Engineer: The target is a helix-turn-helix domain-containing protein from the Terrabacteria group: MADELEAAFGQVVRQLRESKGMSQEELSFACGRHRTYISLIERGKNSPSMRTLWMLADALGVRPDELVRVTVDRLGG

The starting binder is a nanobody, numbered sequentially along its chain: QVQLQESGGGLVQPGGSLRLSCIASGRTSSIFIMGWFRQVPGKERTFVSGITWSSGKTYYVNSVKGRFTISRDRAKNTVYLQMNSLKPEDTAVYYCAAKLYGSEDTYWGQGTQVTVSS

Folding the sequences together gives this model.
Amino acid sequence: MADELEAAFGQVVRQLRESKGMSQEELSFACGRHRTYISLIERGKNSPSMRTLWMLADALGVRPDELVRVTVDRLGG
Amino acid sequence: QVQLQESGGGLVQPGGSLRLSCIASGRTSSIFIMGWFRQVPGKERTFVSGITWSSGKTYYVNSVKGRFTISRDRAKNTVYLQMNSLKPEDTAVYYCAAKLYGSEDTYWGQGTQVTVSS
């Protein structure tokens, strides 16, 4: 469906955040964003900009290309 | 509602150490998390490290893990960043940041310059 990409990306972000024991509020602090924005991304309701992708990767301690790669893998390809 | 004042920046040789401090004043009882960001001219401010105020849980960007240590002294409303094994790529203005319970706003200090060069 049209929002499959956002859902997959949001799940990847959530799984990485939870694996590091971060709350959404803690991740929002590290990204310099409101917590609502993080919640929307994780629920697949927003598509992040390239800038937001870099900020999320940095806050989660991974490379931006790794976020994209894992998202592609979740989509099957 | 809170004011943040950084100190401890300076010039240091590669491999050296610095300790940054940030004192919070104002409505400090509502602090949820404090931490450090850094900014190189022409680039956006990026996360370095954070510490939750009540529980003391720490977070680090990968590039500083094992070299930087964040800590806090709740009685002094102060957060510290111990920076060891400094590299030229650590050169930046370091900003203290805080987020309060029930607020969407992030509060920022004025920044302190850290320069690592031989």

Where does it sit?

Analyst: Its CDRs and framework meet a target helix bearing E25, E26, F29 and A30, plus the flanking loops, with further contacts around target R51, D58 and G61. All structures and binding effects here are computed, not measured. Each variant mutates the binder and is compared with the baseline, the best design so far.

Engineer: In CDR1, I33 packs against target E26 and F29; in CDR3, E104 touches and hydrogen-bonds to target H34. Briefly: I33->W/E104->H and binding?

Analyst: Predicted to impair it greatly. No reliable pose emerges. Tryptophan may crowd the helix, but either mutation could be responsible.

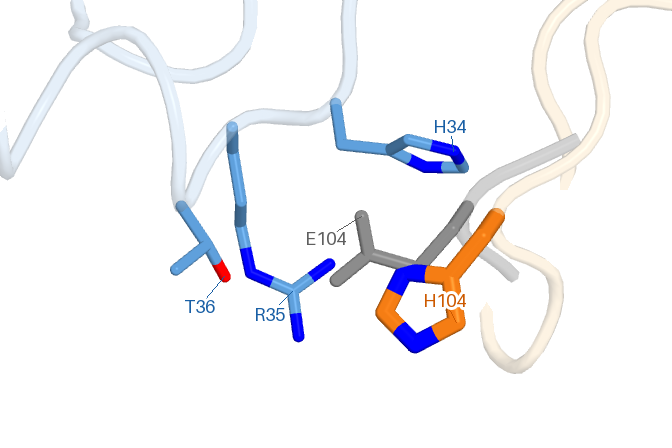
E104->H overlaid on the baseline pose near target H34, R35 and T36, with the old side chain gray, the new orange and the target blue. Here and below, any dashes link polar atoms that lie close in one sampled model; some don't hold up in repeat predictions, and the text doesn't count them.

Engineer: What's the likely effect of E104->W alone, at that same contact with target H34?

Analyst: Likely a large loss in binding, with no dependable placement. The bulky ring may not fit beside this target loop.

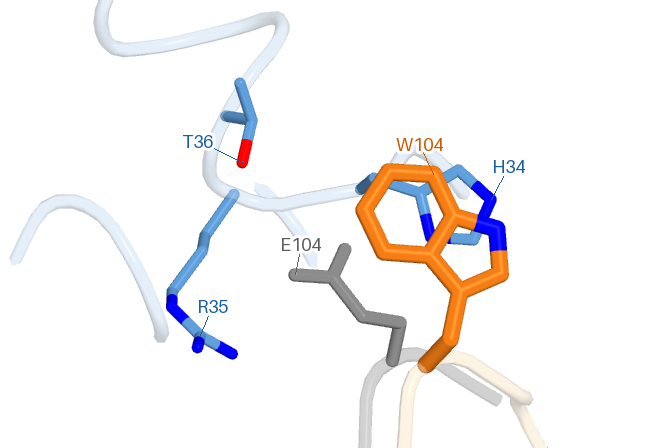
E104->W overlaid on the baseline pose near target H34, R35 and T36.

Engineer: Y59 in CDR2 rests against target M22 and E26, hydrogen-bonding to E26 and the G21 backbone. Is Y59->D deleterious to binding?

Analyst: Yes, severely so in the prediction, and the pose becomes uncertain. Aspartate probably sacrifices the packing while putting negative charge near target E26.

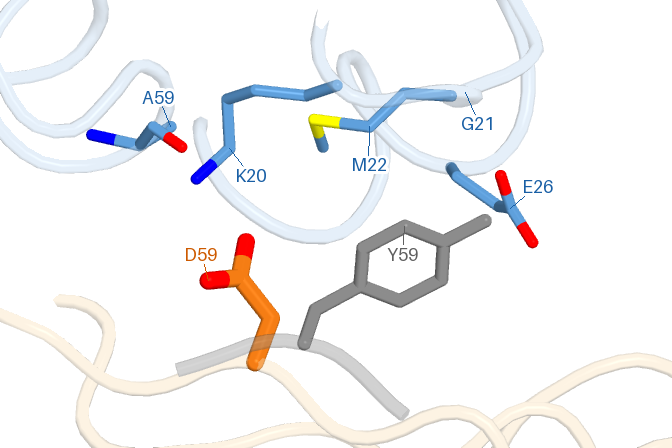
Y59->D with target K20, G21, M22, E26 and A59.

Engineer: Like I33, A97 in CDR3 contacts target F29. Is binding lost with I33->P/A97->G?

Analyst: Yes, predicted binding declines sharply, leaving no convincing complex. Both mutations could reduce the nonpolar cover on F29 or disturb the binder's backbone.

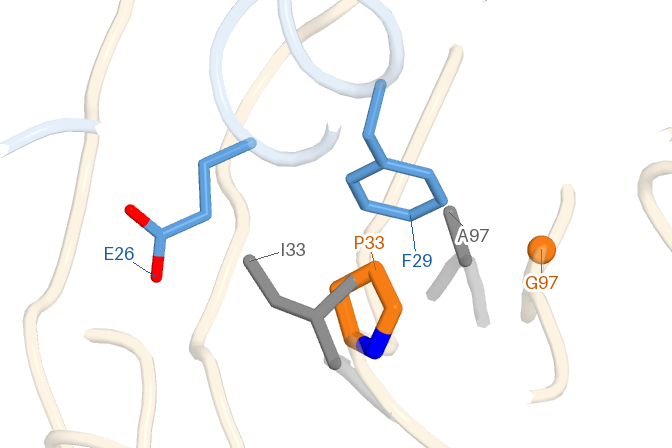
I33->P/A97->G with target E26 and F29.

Engineer: K99 in CDR3 lies against target F29 and hydrogen-bonds to target S28 and the R33 backbone, while E104 holds target H34. Briefly: K99->L/E104->D and binding?

Analyst: Expected to impair it heavily, and the pose is unresolved. Leucine cannot make lysine's side-chain hydrogen bonds and aspartate has less reach than glutamate, though either explanation is tentative.

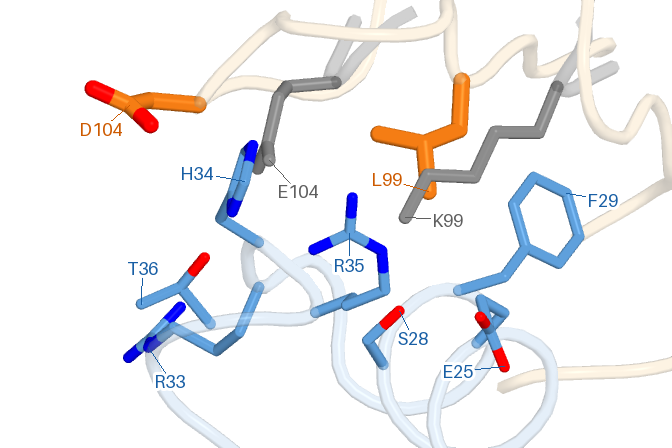
K99->L/E104->D with target E25, S28, F29, R33, H34, R35 and T36.

Engineer: What's the likely effect of A97->V/E104->D, at the contacts with target F29 and H34?

Analyst: Likely a loss in binding, again without a trustworthy pose. Valine may crowd F29, but E104->D appears in both of these losses and could contribute.

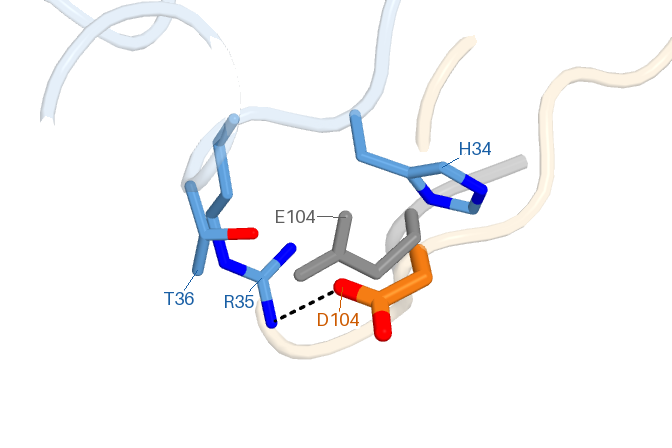
E104->D with target H34, R35 and T36.

Engineer: A97 touches target F29, whereas S103 in CDR3 has no consistent contact. Is A97->E/S103->P deleterious?

Analyst: Yes, strongly deleterious as modelled, with no settled binding position. A charge against the aromatic ring seems unfavorable, and proline could also distort CDR3.

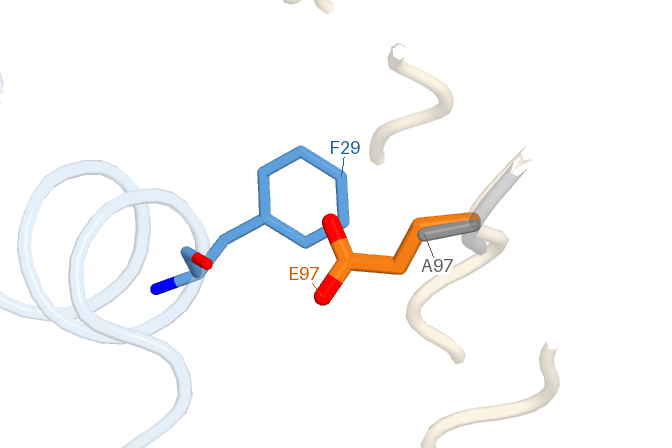
A97->E overlaid on the baseline pose near target F29.

Engineer: I33 sits against target E26 and F29, and its neighbor M34 only grazes F29. Is binding lost with I33->W/M34->L?

Analyst: Yes, computed binding falls steeply, and no clear pose forms. Both variants containing W33 fare badly, suggesting limited room, although neither isolates it.

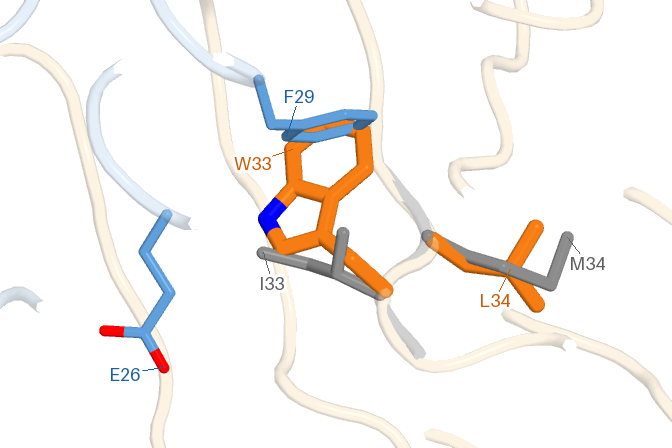
I33->W/M34->L overlaid on the baseline pose near target E26 and F29.

Engineer: A98 in CDR3 just brushes target F29. Briefly: A98->V and binding?

Analyst: No real effect is predicted. Valine's contact is equally marginal, so its extra bulk probably adds little. The starting design remains the baseline.

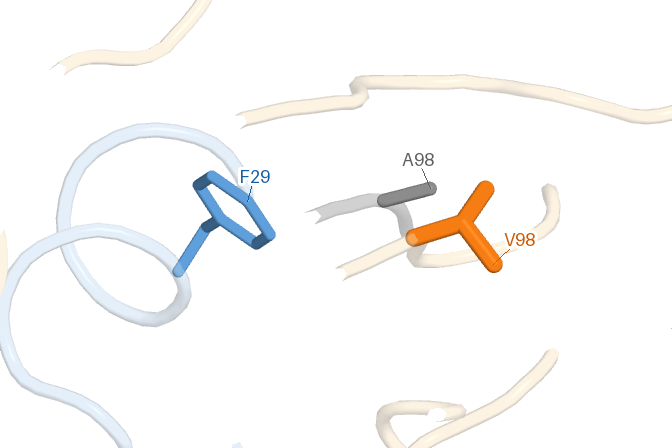
A98->V with target F29.

Engineer: K99 contacts target S28, F29 and R33, while L100 has no regular partner. What's the likely effect of K99->G/L100->D?

Analyst: Likely a gain in binding, and this becomes the baseline. G99 hardly meets F29, and D100 only skims target R35. Elsewhere, binder F32 gains packing with R35, F37 with target G32, and K57 bonds to the target K20 backbone, while E104 loses some contact with H34. Glycine may let CDR3 settle differently, which leucine might not allow, but the credit belongs to the pair.

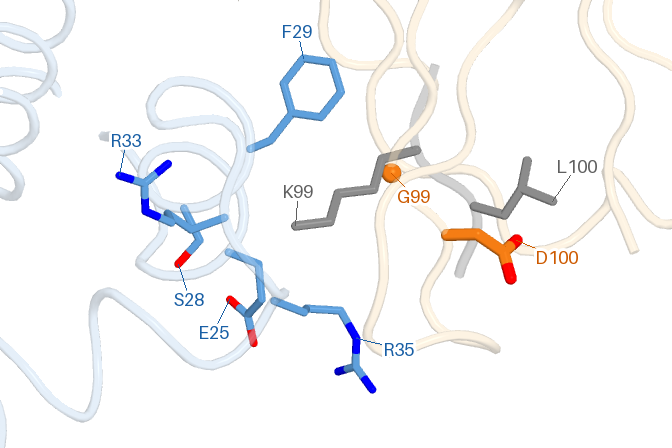
K99->G/L100->D with target E25, S28, F29, R33 and R35.

Engineer: In this baseline, T52 in CDR2 touches target E26, and T106 in CDR3 touches target F29. Is T52->K/T106->I deleterious?

Analyst: Yes, markedly deleterious in the prediction, with no credible pose. Lysine near an acid and isoleucine near a ring sound compatible, so perhaps one or both are too large.

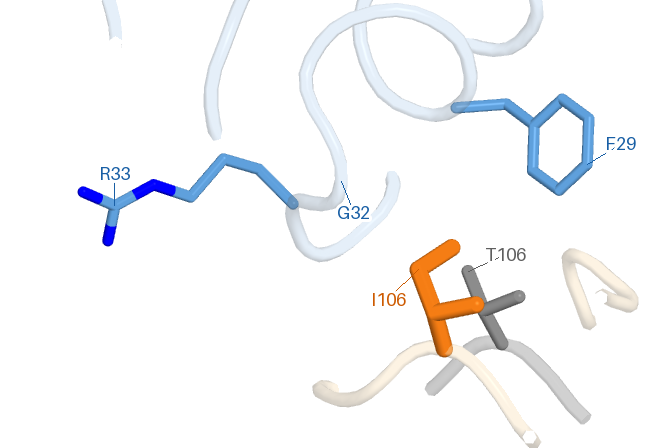
T106->I with target F29, G32 and R33.

Engineer: Y101 in CDR3 hydrogen-bonds through its backbone to target R35. Is binding lost with Y101->R?

Analyst: No, it's predicted to improve, and R101 joins the baseline. The backbone bond persists and arginine adds a salt bridge to target E25. That charge pairing is the probable reason.

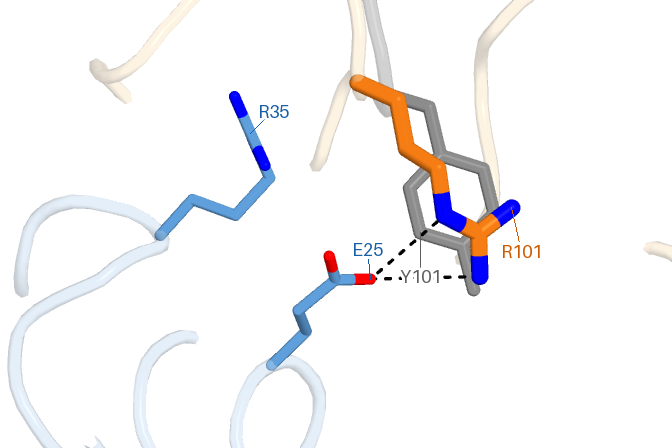
Y101->R with target E25 and R35.

Engineer: Y59 still packs against target M22 and E26 and hydrogen-bonds to E26. Briefly: Y59->K and binding?

Analyst: Expected to impair it. K59 scarcely reaches M22. Binder K57 gains a salt bridge to target E26 but loses its K20 bond; T106 bonds to the target R33 backbone, and V61 leaves target D58. With either charge unfavorable at position 59, packing appears to matter more there.

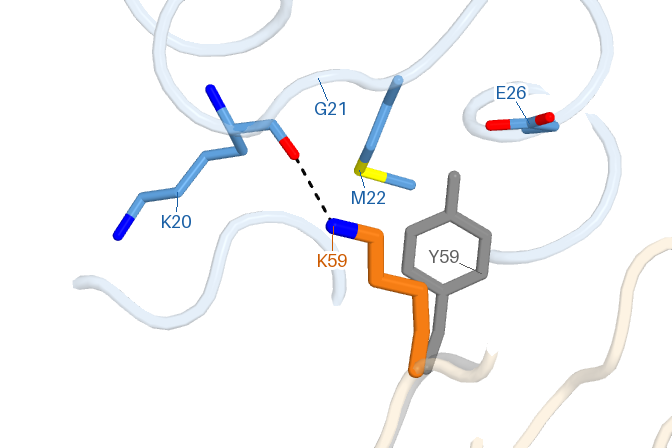
Y59->K with target K20, G21, M22 and E26.

Engineer: S103 now makes a backbone hydrogen bond to target R35. What's the likely effect of S103->Q?

Analyst: Likely no real change, so the baseline stays. Q103 has no lasting contact, and binder F32 and E104 lose theirs with R35. Binder D105 gains a salt bridge to R35 and packing with target H34, which may compensate, while K65 approaches the like-charged target K20.

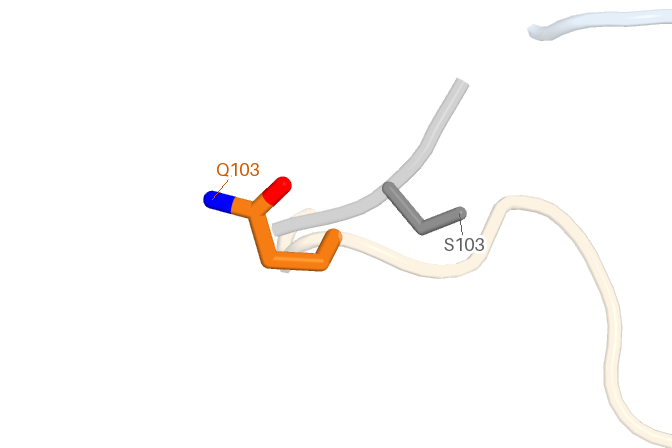
S103->Q, with no target residue close enough to be drawn.

Engineer: E104 now bonds to target R35, backbone to backbone. Is E104->S deleterious?

Analyst: No, it is neutral in the prediction and is not carried forward. S104 makes a backbone hydrogen bond to target H34 instead, and binder F32 and S103 lose their R35 contacts. The glutamate side chain seems dispensable in this baseline.

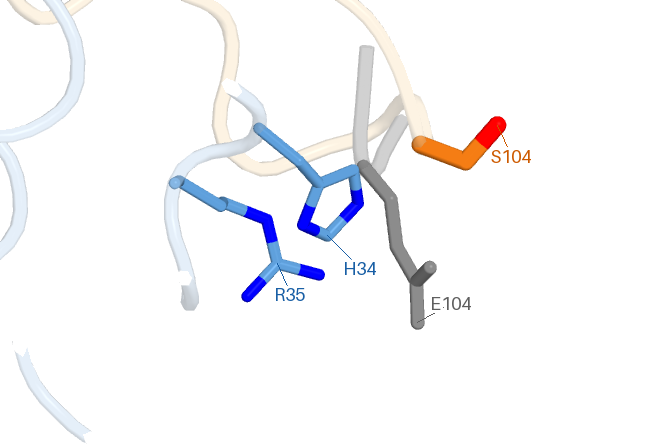
E104->S with target H34 and R35.

Engineer: Y59 contacts target M22 and E26, and E104 has that backbone bond to target R35. Is binding lost with Y59->L/E104->G?

Analyst: No, a gain is predicted, giving a new baseline. L59 preserves the packing without tyrosine's hydrogen bond, and G104 keeps the backbone bond. Binder K57 trades its target K20 bond for packing and a salt bridge with E26, and R101 packs against R35 as S103 loses its bond there. Leucine plausibly permits the K57 bridge while retaining the packing that K59 gives up, but glycine's share cannot be separated.

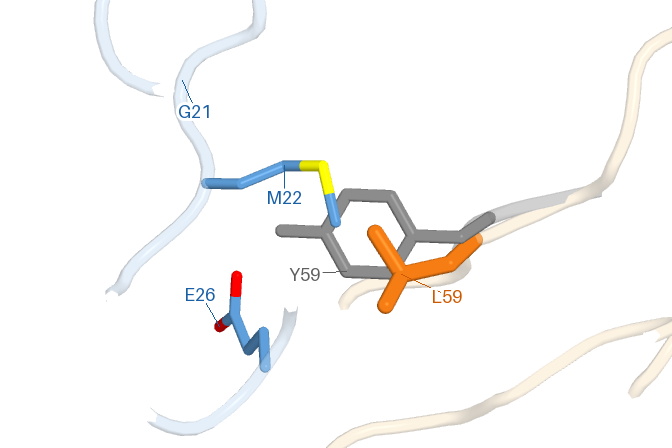
Y59->L with target G21, M22 and E26.

Engineer: Which design is best overall?

Analyst: That one, carrying Y59->L/K99->G/L100->D/Y101->R/E104->G. Its modelled interface is confident, and it is predicted to bind far better than the start: QVQLQESGGGLVQPGGSLRLSCIASGRTSSIFIMGWFRQVPGKERTFVSGITWSSGKTLYVNSVKGRFTISRDRAKNTVYLQMNSLKPEDTAVYYCAAGDRGSGDTYWGQGTQVTVSS

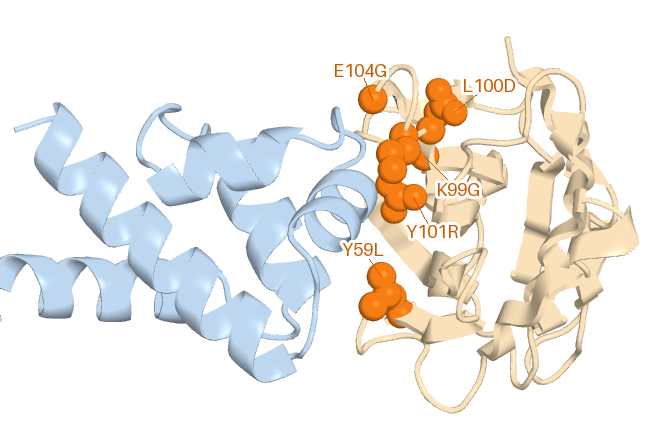
The final complex, with the target pale blue, the binder pale orange and side chains that differ from the start as orange spheres.

Engineer: What does this target want from a binder?

Analyst: The predictions favor close, largely nonpolar packing around target F29, supplied by binder I33, F37, F47, A97 and T106. Target M22 and E26 suit an uncharged packing residue at binder position 59, such as leucine. The target's acids pair with long basic side chains: E25 with R101, and E26 with K57. The target loop from R33 to R35 is held largely by hydrogen bonds involving backbone atoms, with binder F32 and R101 packing against R35. Glycines at binder positions 99 and 104 fit this arrangement, though each arrives with another mutation.

The predictions argue against either charge at binder position 59 and tryptophan at 104. Less certainly, since the evidence comes from paired mutations, they discourage replacing I33, A97, T52 or T106, whose modest side chains already fit against the target helix.